Editing a nanobody against an ApeI dehydratase-like protein

The target was an ApeI dehydratase-like domain-containing protein from Desulfobulbaceae, or possibly one domain of it: MTLRHTVSSLATNMVGKICIPEDSPWFNGHFPDEPIFPGIAQIELACDLIADELQVPLQLIRLSRVKFKKIVRPGEILDIRATCGNKENSYTFTIMSEGRETCSGMIILQPSTTTSQSP

The starting binder was this nanobody, numbered sequentially rather than by an antibody scheme: QVQLQESGGGLVQPGGSLTLSCAASGYTSSIIAMGWFRQAPGKENEGVAAIFRILGFITYADSVKGRFTISRDNAKDTVYLRMNSLKPEDTAIYYCASLNRNSEVFNGPDYWGQGTQVTVSS

Folding the sequences together gives this model.
Amino acid sequence: MTLRHTVSSLATNMVGKICIPEDSPWFNGHFPDEPIFPGIAQIELACDLIADELQVPLQLIRLSRVKFKKIVRPGEILDIRATCGNKENSYTFTIMSEGRETCSGMIILQPSTTTSQSP
Amino acid sequence: QVQLQESGGGLVQPGGSLTLSCAASGYTSSIIAMGWFRQAPGKENEGVAAIFRILGFITYADSVKGRFTISRDNAKDTVYLRMNSLKPEDTAIYYCASLNRNSEVFNGPDYWGQGTQVTVSS
């Protein structure tokens, strides 16, 4: 195993875009009175970006320094960025929408201990 | 490519219980969420329940809240729908479905199972 493989050269620029429409069936029952996209779902998308970049199943170990700065509504385009943090399995993330930060924080994710999916 | 296989459907009396399961195979690391959809005869397809992969955020349709429980076994890439207090209006074909990273918009599912019939009648 080389250090380049374990410390991805893409770690400083993990990026993605996603839009959740108001009528998304994946959020059925969640938006009826106030269409506010939930903060926990924003964090889920950030974790998923990291998992896609690393091509391994991941489990959440810890969240810290999570801040929500802008209310996000369904239909907004979320620009998600993540980078490796200072510690092993540590990542920072920032989500932007409409030119403003909506959410940021730090995540510790470790490869899952299951026998499924391993690159 | 993801394949989804449902099981657990059947005939049950009103007030009864049933558990559906859905096993995912193939490129399952691309899955963001898995969930259950249903279509009753002559009605439109509706989302019933969903569970997201990493943090496990869960949603339910209002018509099933408190009666249905979605859960996941990450070791087997399998989701379950435990249905309690079943009513005749729950009669439908239930489909497992997945949302995958290949879309920038979370609209309809990216992959569907074959469906499993649930019939609630006396």
């Amino acid at each position: 195993m080389t250090l380049r493989h374990t410390v991805s050269s893409l770690a400083t620029n993990m990026v993605g875009k996603i839009c959740i429409p108001e009528d998304s069936p994946w959020f059925n029952g969640h938006f009826p009175d106030e269409p506010i996209f939930p903060g926990i779902a924003q964090i889920e998308l950030a974790c998923d970006l990291i998992a896609d970049e690393l091509q391994v199943p991941l489990q959440l170990i810890r969240l810290s320094r999570v801040k929500f700065k802008k209310i996000v509504r369904p239909g907004e385009i979320l620009d998600i960025r993540a980078t490796c943090g200072n510690k092993e399995n540590s990542y920072t993330f920032t989500i932007m929408s409409e030119g403003r930060e909506t959410c940021s924080g730090m995540i510790i994710l470790q490869p899952s201990t299951t026998t499924s999916q391993s690159p | 490519q993801v394949q989804l296989q449902e099981s657990g459907g059947g005939l049950v009396q009103p007030g009864g219980s049933l558990t559906l399961s859905c096993a995912a195979s193939g490129y399952t690391s691309s899955i963001i969420a898995m969930g259950w959809f249903r279509q009753a005869p002559g009605k439109e397809n509706e989302g019933v329940a969903a569970i997201f992969r990493i943090l496990g955020f869960i949603t339910y349709a209002d018509s099933v809240k408190g009666r249905f429980t979605i859960s996941r076994d990450n070791a087997k890439d399998t989701v379950y729908l435990r249905m309690n207090s079943l009513k005749p209006e729950d009669t439908a074909i239930y489909y497992c479905a997945s949302l995958n990273r290949n879309s920038e918009v979370f609209n309809g599912p990216d992959y569907w199972g074959q469906g499993t019939q649930v019939t609630v009648s006396s």

None of these binders was made or tested; their structures and binding effects were all predicted.

The first mutant combined A33L in CDR1 with G108A in CDR3. The binder's A33 lay against W26 in a target loop, while its G108 only grazed the target's P25 and W26. The pair was predicted to be advantageous and became the baseline. Both new residues kept the same partners, although some CDR2 and framework contacts disappeared. Leucine may have covered the tryptophan ring more fully, or alanine may have stiffened CDR3, but the contacts did not settle which mattered.

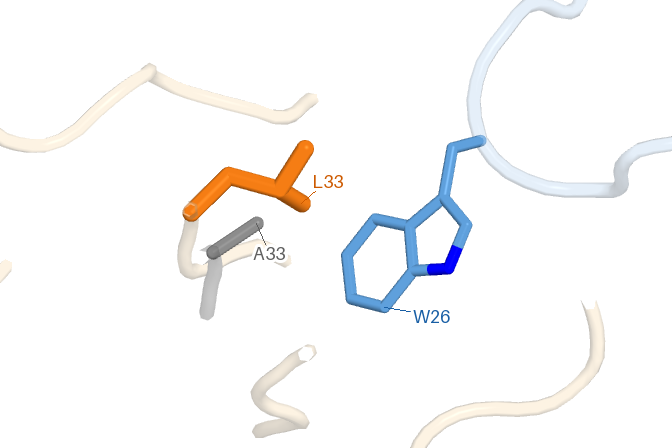
A33L beside the target's W26, with the old side chain gray, the new one orange and target residues blue. Only one of the repeated predictions is pictured each time, with dashes for its possible hydrogen bonds; the discussion ignores those that don't recur across predictions.

The second mutant made two CDR3 edits, N102S and F106T. The binder's N102 had no lasting contact. Its F106 sat among the target's I18, I20, F27, F37 and L45, with backbone hydrogen bonds to C19 and S24. This mutant was expected to be a much weaker binder and was dropped. The pose shifted, S102 remained free, and T106 merely brushed the target's C19. The neighboring binder residues E104 and V105 also lost their hold. A polar hydroxyl probably suited this hydrophobic patch poorly, though N102S was not examined alone.

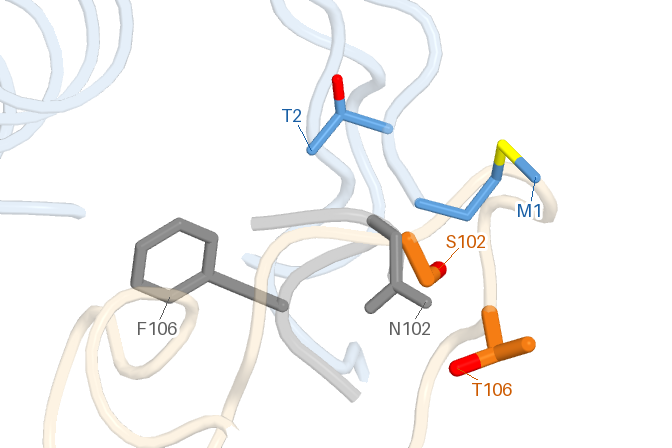
F106T and N102S, with the old binder laid onto the new pose and the target's M1 and T2 drawn.

The third mutant carried F52W, G56V and T59Y in CDR2, plus S98D in CDR3. The binder's F52 rested on the target's F27, A41 and E44, and its T59 on F27. G56 lightly touched the target's E44, as S98 did W26. By the model, the mutant was far less likely to bind, and the baseline stood. No reliable pose emerged, so there were no new contacts to read. Enlarging three CDR2 residues may have crowded the interface, and aspartate may have brought a charge too near hydrophobic surface, but no single edit could be blamed.

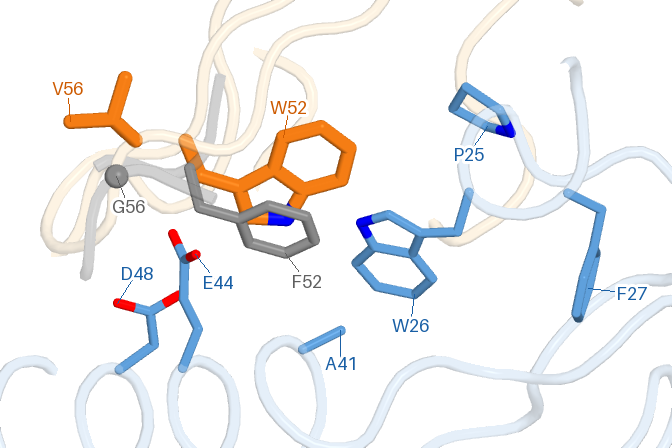
F52W and G56V, shown with the target's P25, W26, F27, A41, E44 and D48.

The fourth mutant paired I32L in CDR1 with F106V. The binder's I32 leaned on L45 and D48 of the target helix, and F106 still occupied the hydrophobic patch around the target's I18 and I20. The result was predicted to bind better, and both edits were carried forward. L32 retained the D48 contact. V106 packed against the target's I18, I20 and W26 and preserved the backbone bonds to C19 and S24, while the binder's F57 gained contacts with the target's F27 and A41. Valine and threonine are nearly the same shape, so comparison with the second mutant suggested that nonpolar character mattered more than size at 106. The gain itself could have come from either edit.

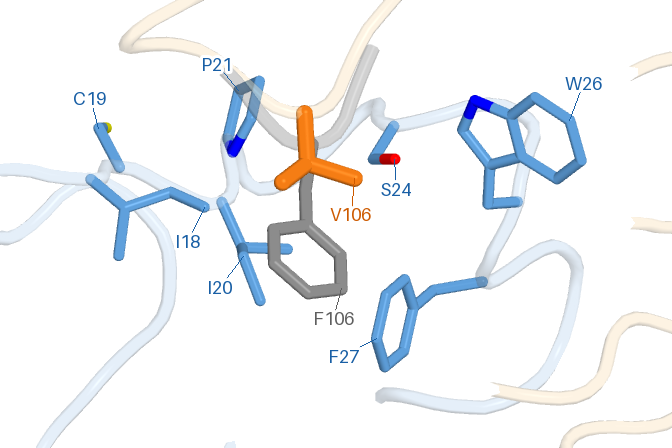
F106V among the target's I18, C19, I20, P21, S24, W26 and F27.

In the fifth mutant, S30G in CDR1 accompanied L55T in CDR2. The binder's S30 made no steady contact, whereas L55 nestled against the target's I40, I43, E44, C47 and L60 and bonded to E44 through its backbone. These edits were predicted to be damaging and were not kept. G30 stayed clear of the target. T55 added a hydrogen bond to E44 but no longer reached C47 or L60, and the binder's G56 and F57 lost their backbone bonds to E44. In this pose, the added bond apparently did not make up for the loosening around it.

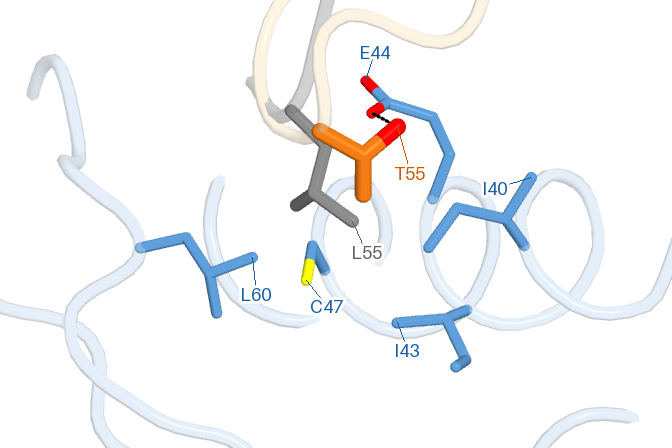
L55T with the target's I40, I43, E44, C47 and L60.

The sixth mutant brought together S29R and S30G in CDR1, R53S in CDR2 and P109L in CDR3. Neither binder serine had a steady partner, R53 only skimmed the target's E44, and P109 lay on its W26. The model judged this mutant more likely to bind, making it the baseline. R29 reached the target's V56 and S53 formed a backbone bond to E44, while G30 and L109 had no stable contacts. The pose also moved, bringing the binder's L32, A50 and F52 onto the target's L45, F31 and I40, respectively, at the expense of some earlier contacts. The benefit may have come from this reseating as a whole.

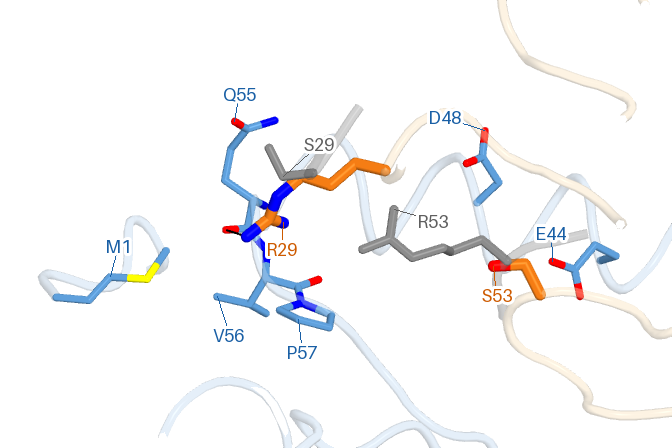
S29R and R53S, shown with the target's M1, E44, D48, Q55, V56 and P57.

The seventh mutant introduced L32Y and, in CDR2, A50S. The binder's L32 touched the target's L45 and D48, and its A50 sat against the rings of W26 and F31. It was predicted to bind far worse and was discarded. Yet Y32 reached the target's I20, E44 and L45 and hydrogen-bonded to the backbone of A41, while S50 kept both aromatic partners. The contacts did not explain so large a drop. Tyrosine's bulk or the burial of new hydroxyl groups might have carried a cost, a reminder that touching more residues need not mean fitting better.

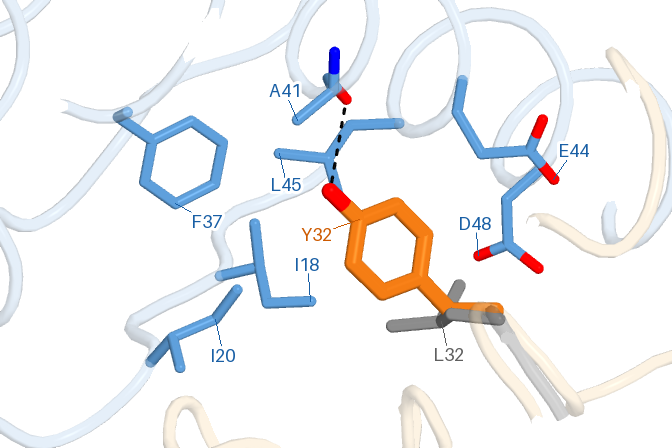
L32Y with the target's I18, I20, F37, A41, E44, L45 and D48.

The eighth mutant changed two charges in CDR3 through R101S and D110R. The binder's R101 formed salt bridges with D48 and D52 on the target helix. Its D110 lay against the target's P25 and hydrogen-bonded to W26. A weaker binder was expected from this pair, so the baseline was unchanged. The pose shifted, leaving S101 only glancing off the target's I18, while R110 found a salt bridge with the target's D23. That new pairing probably could not replace both the arginine's grip on the acidic helix and the aspartate's bond to the tryptophan.

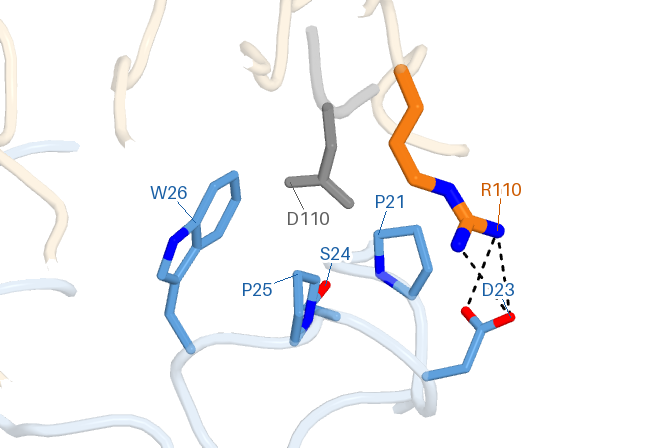
D110R beside the target's P21, D23, S24, P25 and W26.

The ninth mutant made the CDR2 edits A50W and F57Y. The binder's A50 contacted the target's W26 and F31, and its F57 contacted I40. The edits were predicted to be tolerated, with essentially no change, and were not adopted. W50 touched W26 but not F31, and Y57 stayed on I40. There seemed to be room for larger side chains here, but they found no new partners.

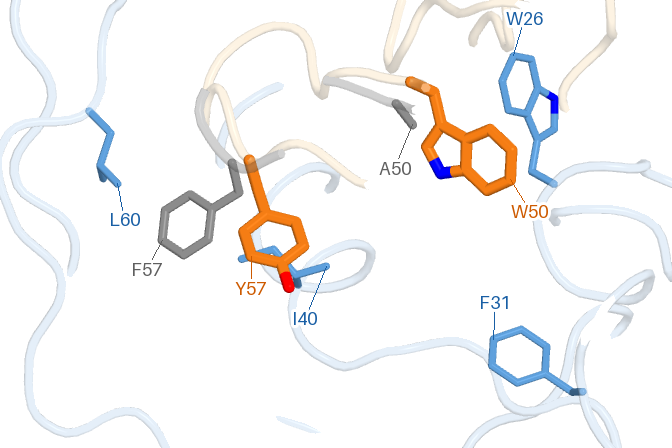
A50W and F57Y with the target's W26, F31, I40 and L60.

The tenth mutant revisited L55T, now with N107V in CDR3. The binder's L55 packed against the target's I40, I43, E44 and L60, with a backbone bond to E44, and its N107 rested on P21. This combination was predicted to bind better and became the baseline. V107 remained on P21, a plausible partner for a nonpolar side chain. T55 again added a hydrogen bond to E44, but this time it kept L60, and the binder's I54 gained a backbone-to-backbone bond with that target residue. The contrast with the fifth mutant suggested that threonine's value depended on how CDR2 was seated, although the accompanying edit also differed.

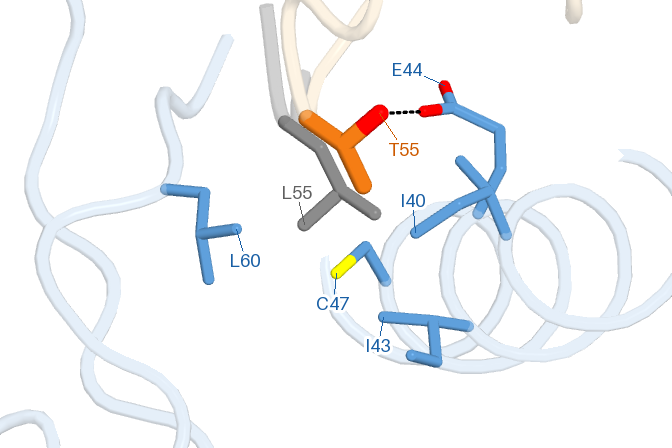
L55T shown against the target's I40, I43, E44, C47 and L60.

The eleventh mutant consisted of L32D and F57L. The binder's L32 still met the target's L45 and D48, and its F57 covered I36 and I40. The pair was predicted to be severely damaging and was rejected. D32 placed a negative charge near the target's E44 and D48, L57 retained only I40, and the binder's R101 stopped packing on D48. Repulsion from the acidic helix was the likeliest cause, perhaps compounded by losing the aromatic ring at 57.

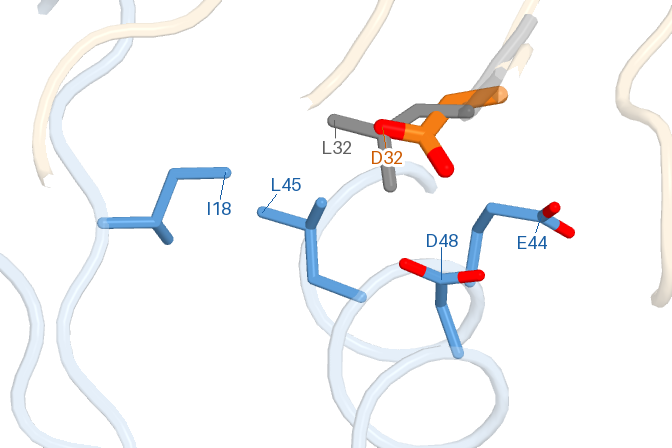
L32D near the target's I18, E44, L45 and D48.

The twelfth mutant restored an arginine through S53R and added L99I in CDR3. The binder's S53 bonded through its backbone to the target's E44, and L99 lay against I20, W26 and F27. By the model, it was about as likely to bind as the baseline, which stayed in place. R53 kept the backbone bond and added a salt bridge to the target's D48, while I99 lost F27. A gain and a loss may have canceled, or both may have been minor.

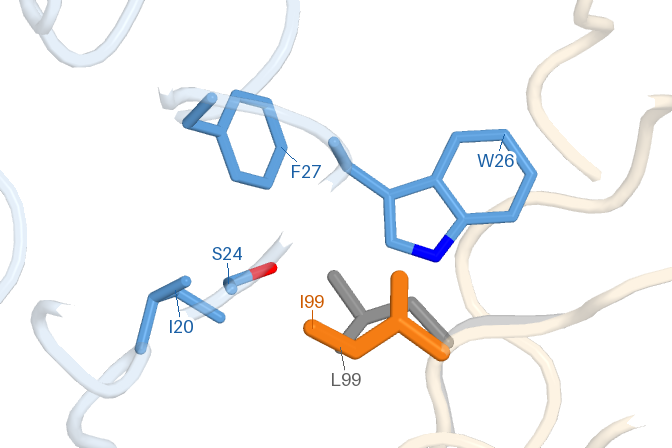
L99I with the target's I20, S24, W26 and F27.

The thirteenth mutant altered CDR2 with F52L and T55N. The binder's F52 packed against the target's F37, I40, A41 and E44, while T55 touched I43 and L60 and hydrogen-bonded to E44. It was expected to be a far weaker binder and was set aside. The model could not place it with confidence. Leucine may have underfilled the ring's site, or asparagine may have been too polar for a spot that had accepted leucine and threonine. Both mutants that replaced F52 lacked a reliable pose, though both contained other edits.

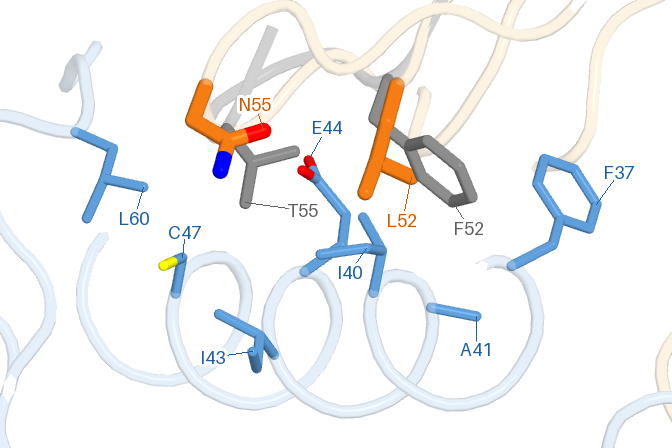
T55N and F52L, laid onto the earlier design's pose, with the target's F37, I40, A41, I43, E44, C47 and L60.

The fourteenth mutant combined S103V and V107T in CDR3. The binder's S103 had no regular partner, and V107 sat on the target's P21. Predicted binding was about the same, and neither edit was retained. V103 stayed away from the target and T107 kept P21, though the binder's R101 lost its packing on the target's D48. Position 107 therefore seemed fairly accepting of a hydroxyl group.

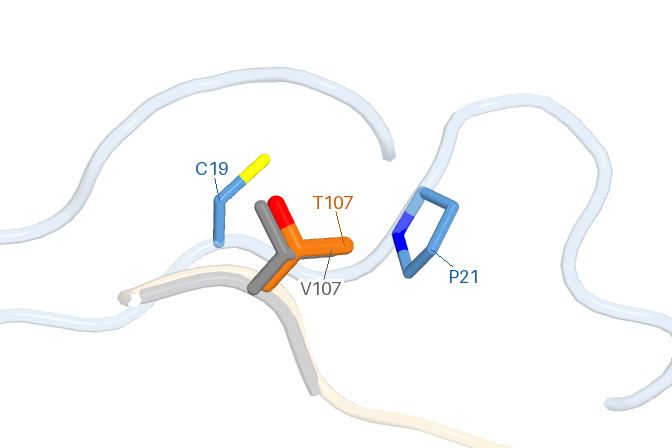
V107T beside the target's C19 and P21.

The fifteenth mutant carried L33K, F57V, T59N and L99N. The binder's L33 touched the target's W26, F57 touched I36 and I40, T59 touched F31, and L99 touched I20, W26 and F27. It was predicted to bind worse, and the baseline held. K33 and N59 kept their partners, but V57 lost I36, and N99 exchanged I20 for a hydrogen bond to the target's S24. The binder's D110 also traded its hold on P25 and W26 for S24. Surrounding the target's aromatic loop with more polar side chains probably cost hydrophobic burial, though the edits could not be separated.

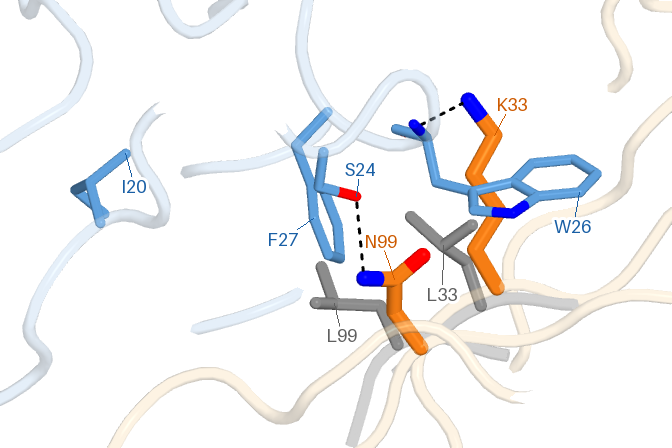
L99N and L33K with the target's I20, S24, W26 and F27.

The best design overall was the tenth mutant, which had a confidently modelled interface and was predicted to bind far better than the start. It carried S29R, S30G, I32L, A33L, R53S, L55T, F106V, N107V, G108A and P109L.

Its sequence was: QVQLQESGGGLVQPGGSLTLSCAASGYTRGILLMGWFRQAPGKENEGVAAIFSITGFITYADSVKGRFTISRDNAKDTVYLRMNSLKPEDTAIYYCASLNRNSEVVVALDYWGQGTQVTVSS

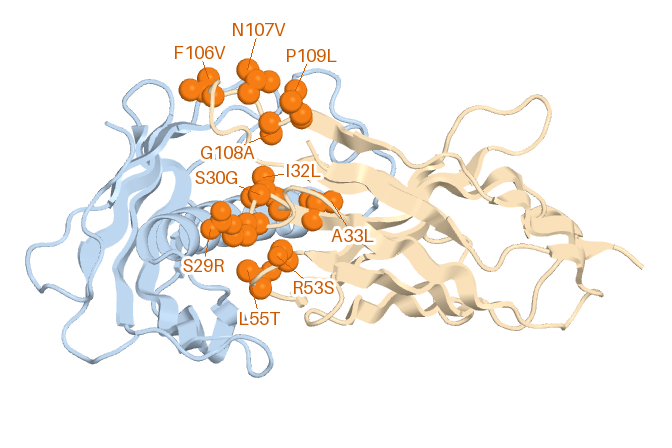
The whole final complex, with the target pale blue, the binder pale orange and side chains that differ from the start as orange spheres.

The predictions favored a binder that covered the target's aromatic loop with mostly nonpolar side chains. The binder's L33, F37, A50, A97 and L99 gathered around the target's W26, with D110 supplying a hydrogen bond. Nearby, a nonpolar residue was preferred at binder position 106, and the backbones of V106 and A108 paired with the target's C19.

Along the target helix, the predictions favored phenylalanine at binder position 52, an aromatic ring at 57 and a medium aliphatic residue at 32. Binder residues 53 to 55 held the target's E44 through their backbones, and threonine suited 55 in the pose where L60 stayed engaged. Arginine at 101 complemented the target's D48 and D52. Binder positions 103 and 107 appeared more forgiving.

Since every edit came with others, the things to avoid were also inferences: aspartate or tyrosine at binder position 32, threonine at 106, replacing F52, removing the R101 and D110 charges together, and making the surface around the target's W26 more polar. An added hydrogen bond or salt bridge was not enough to improve predicted binding when the surrounding packing was lost.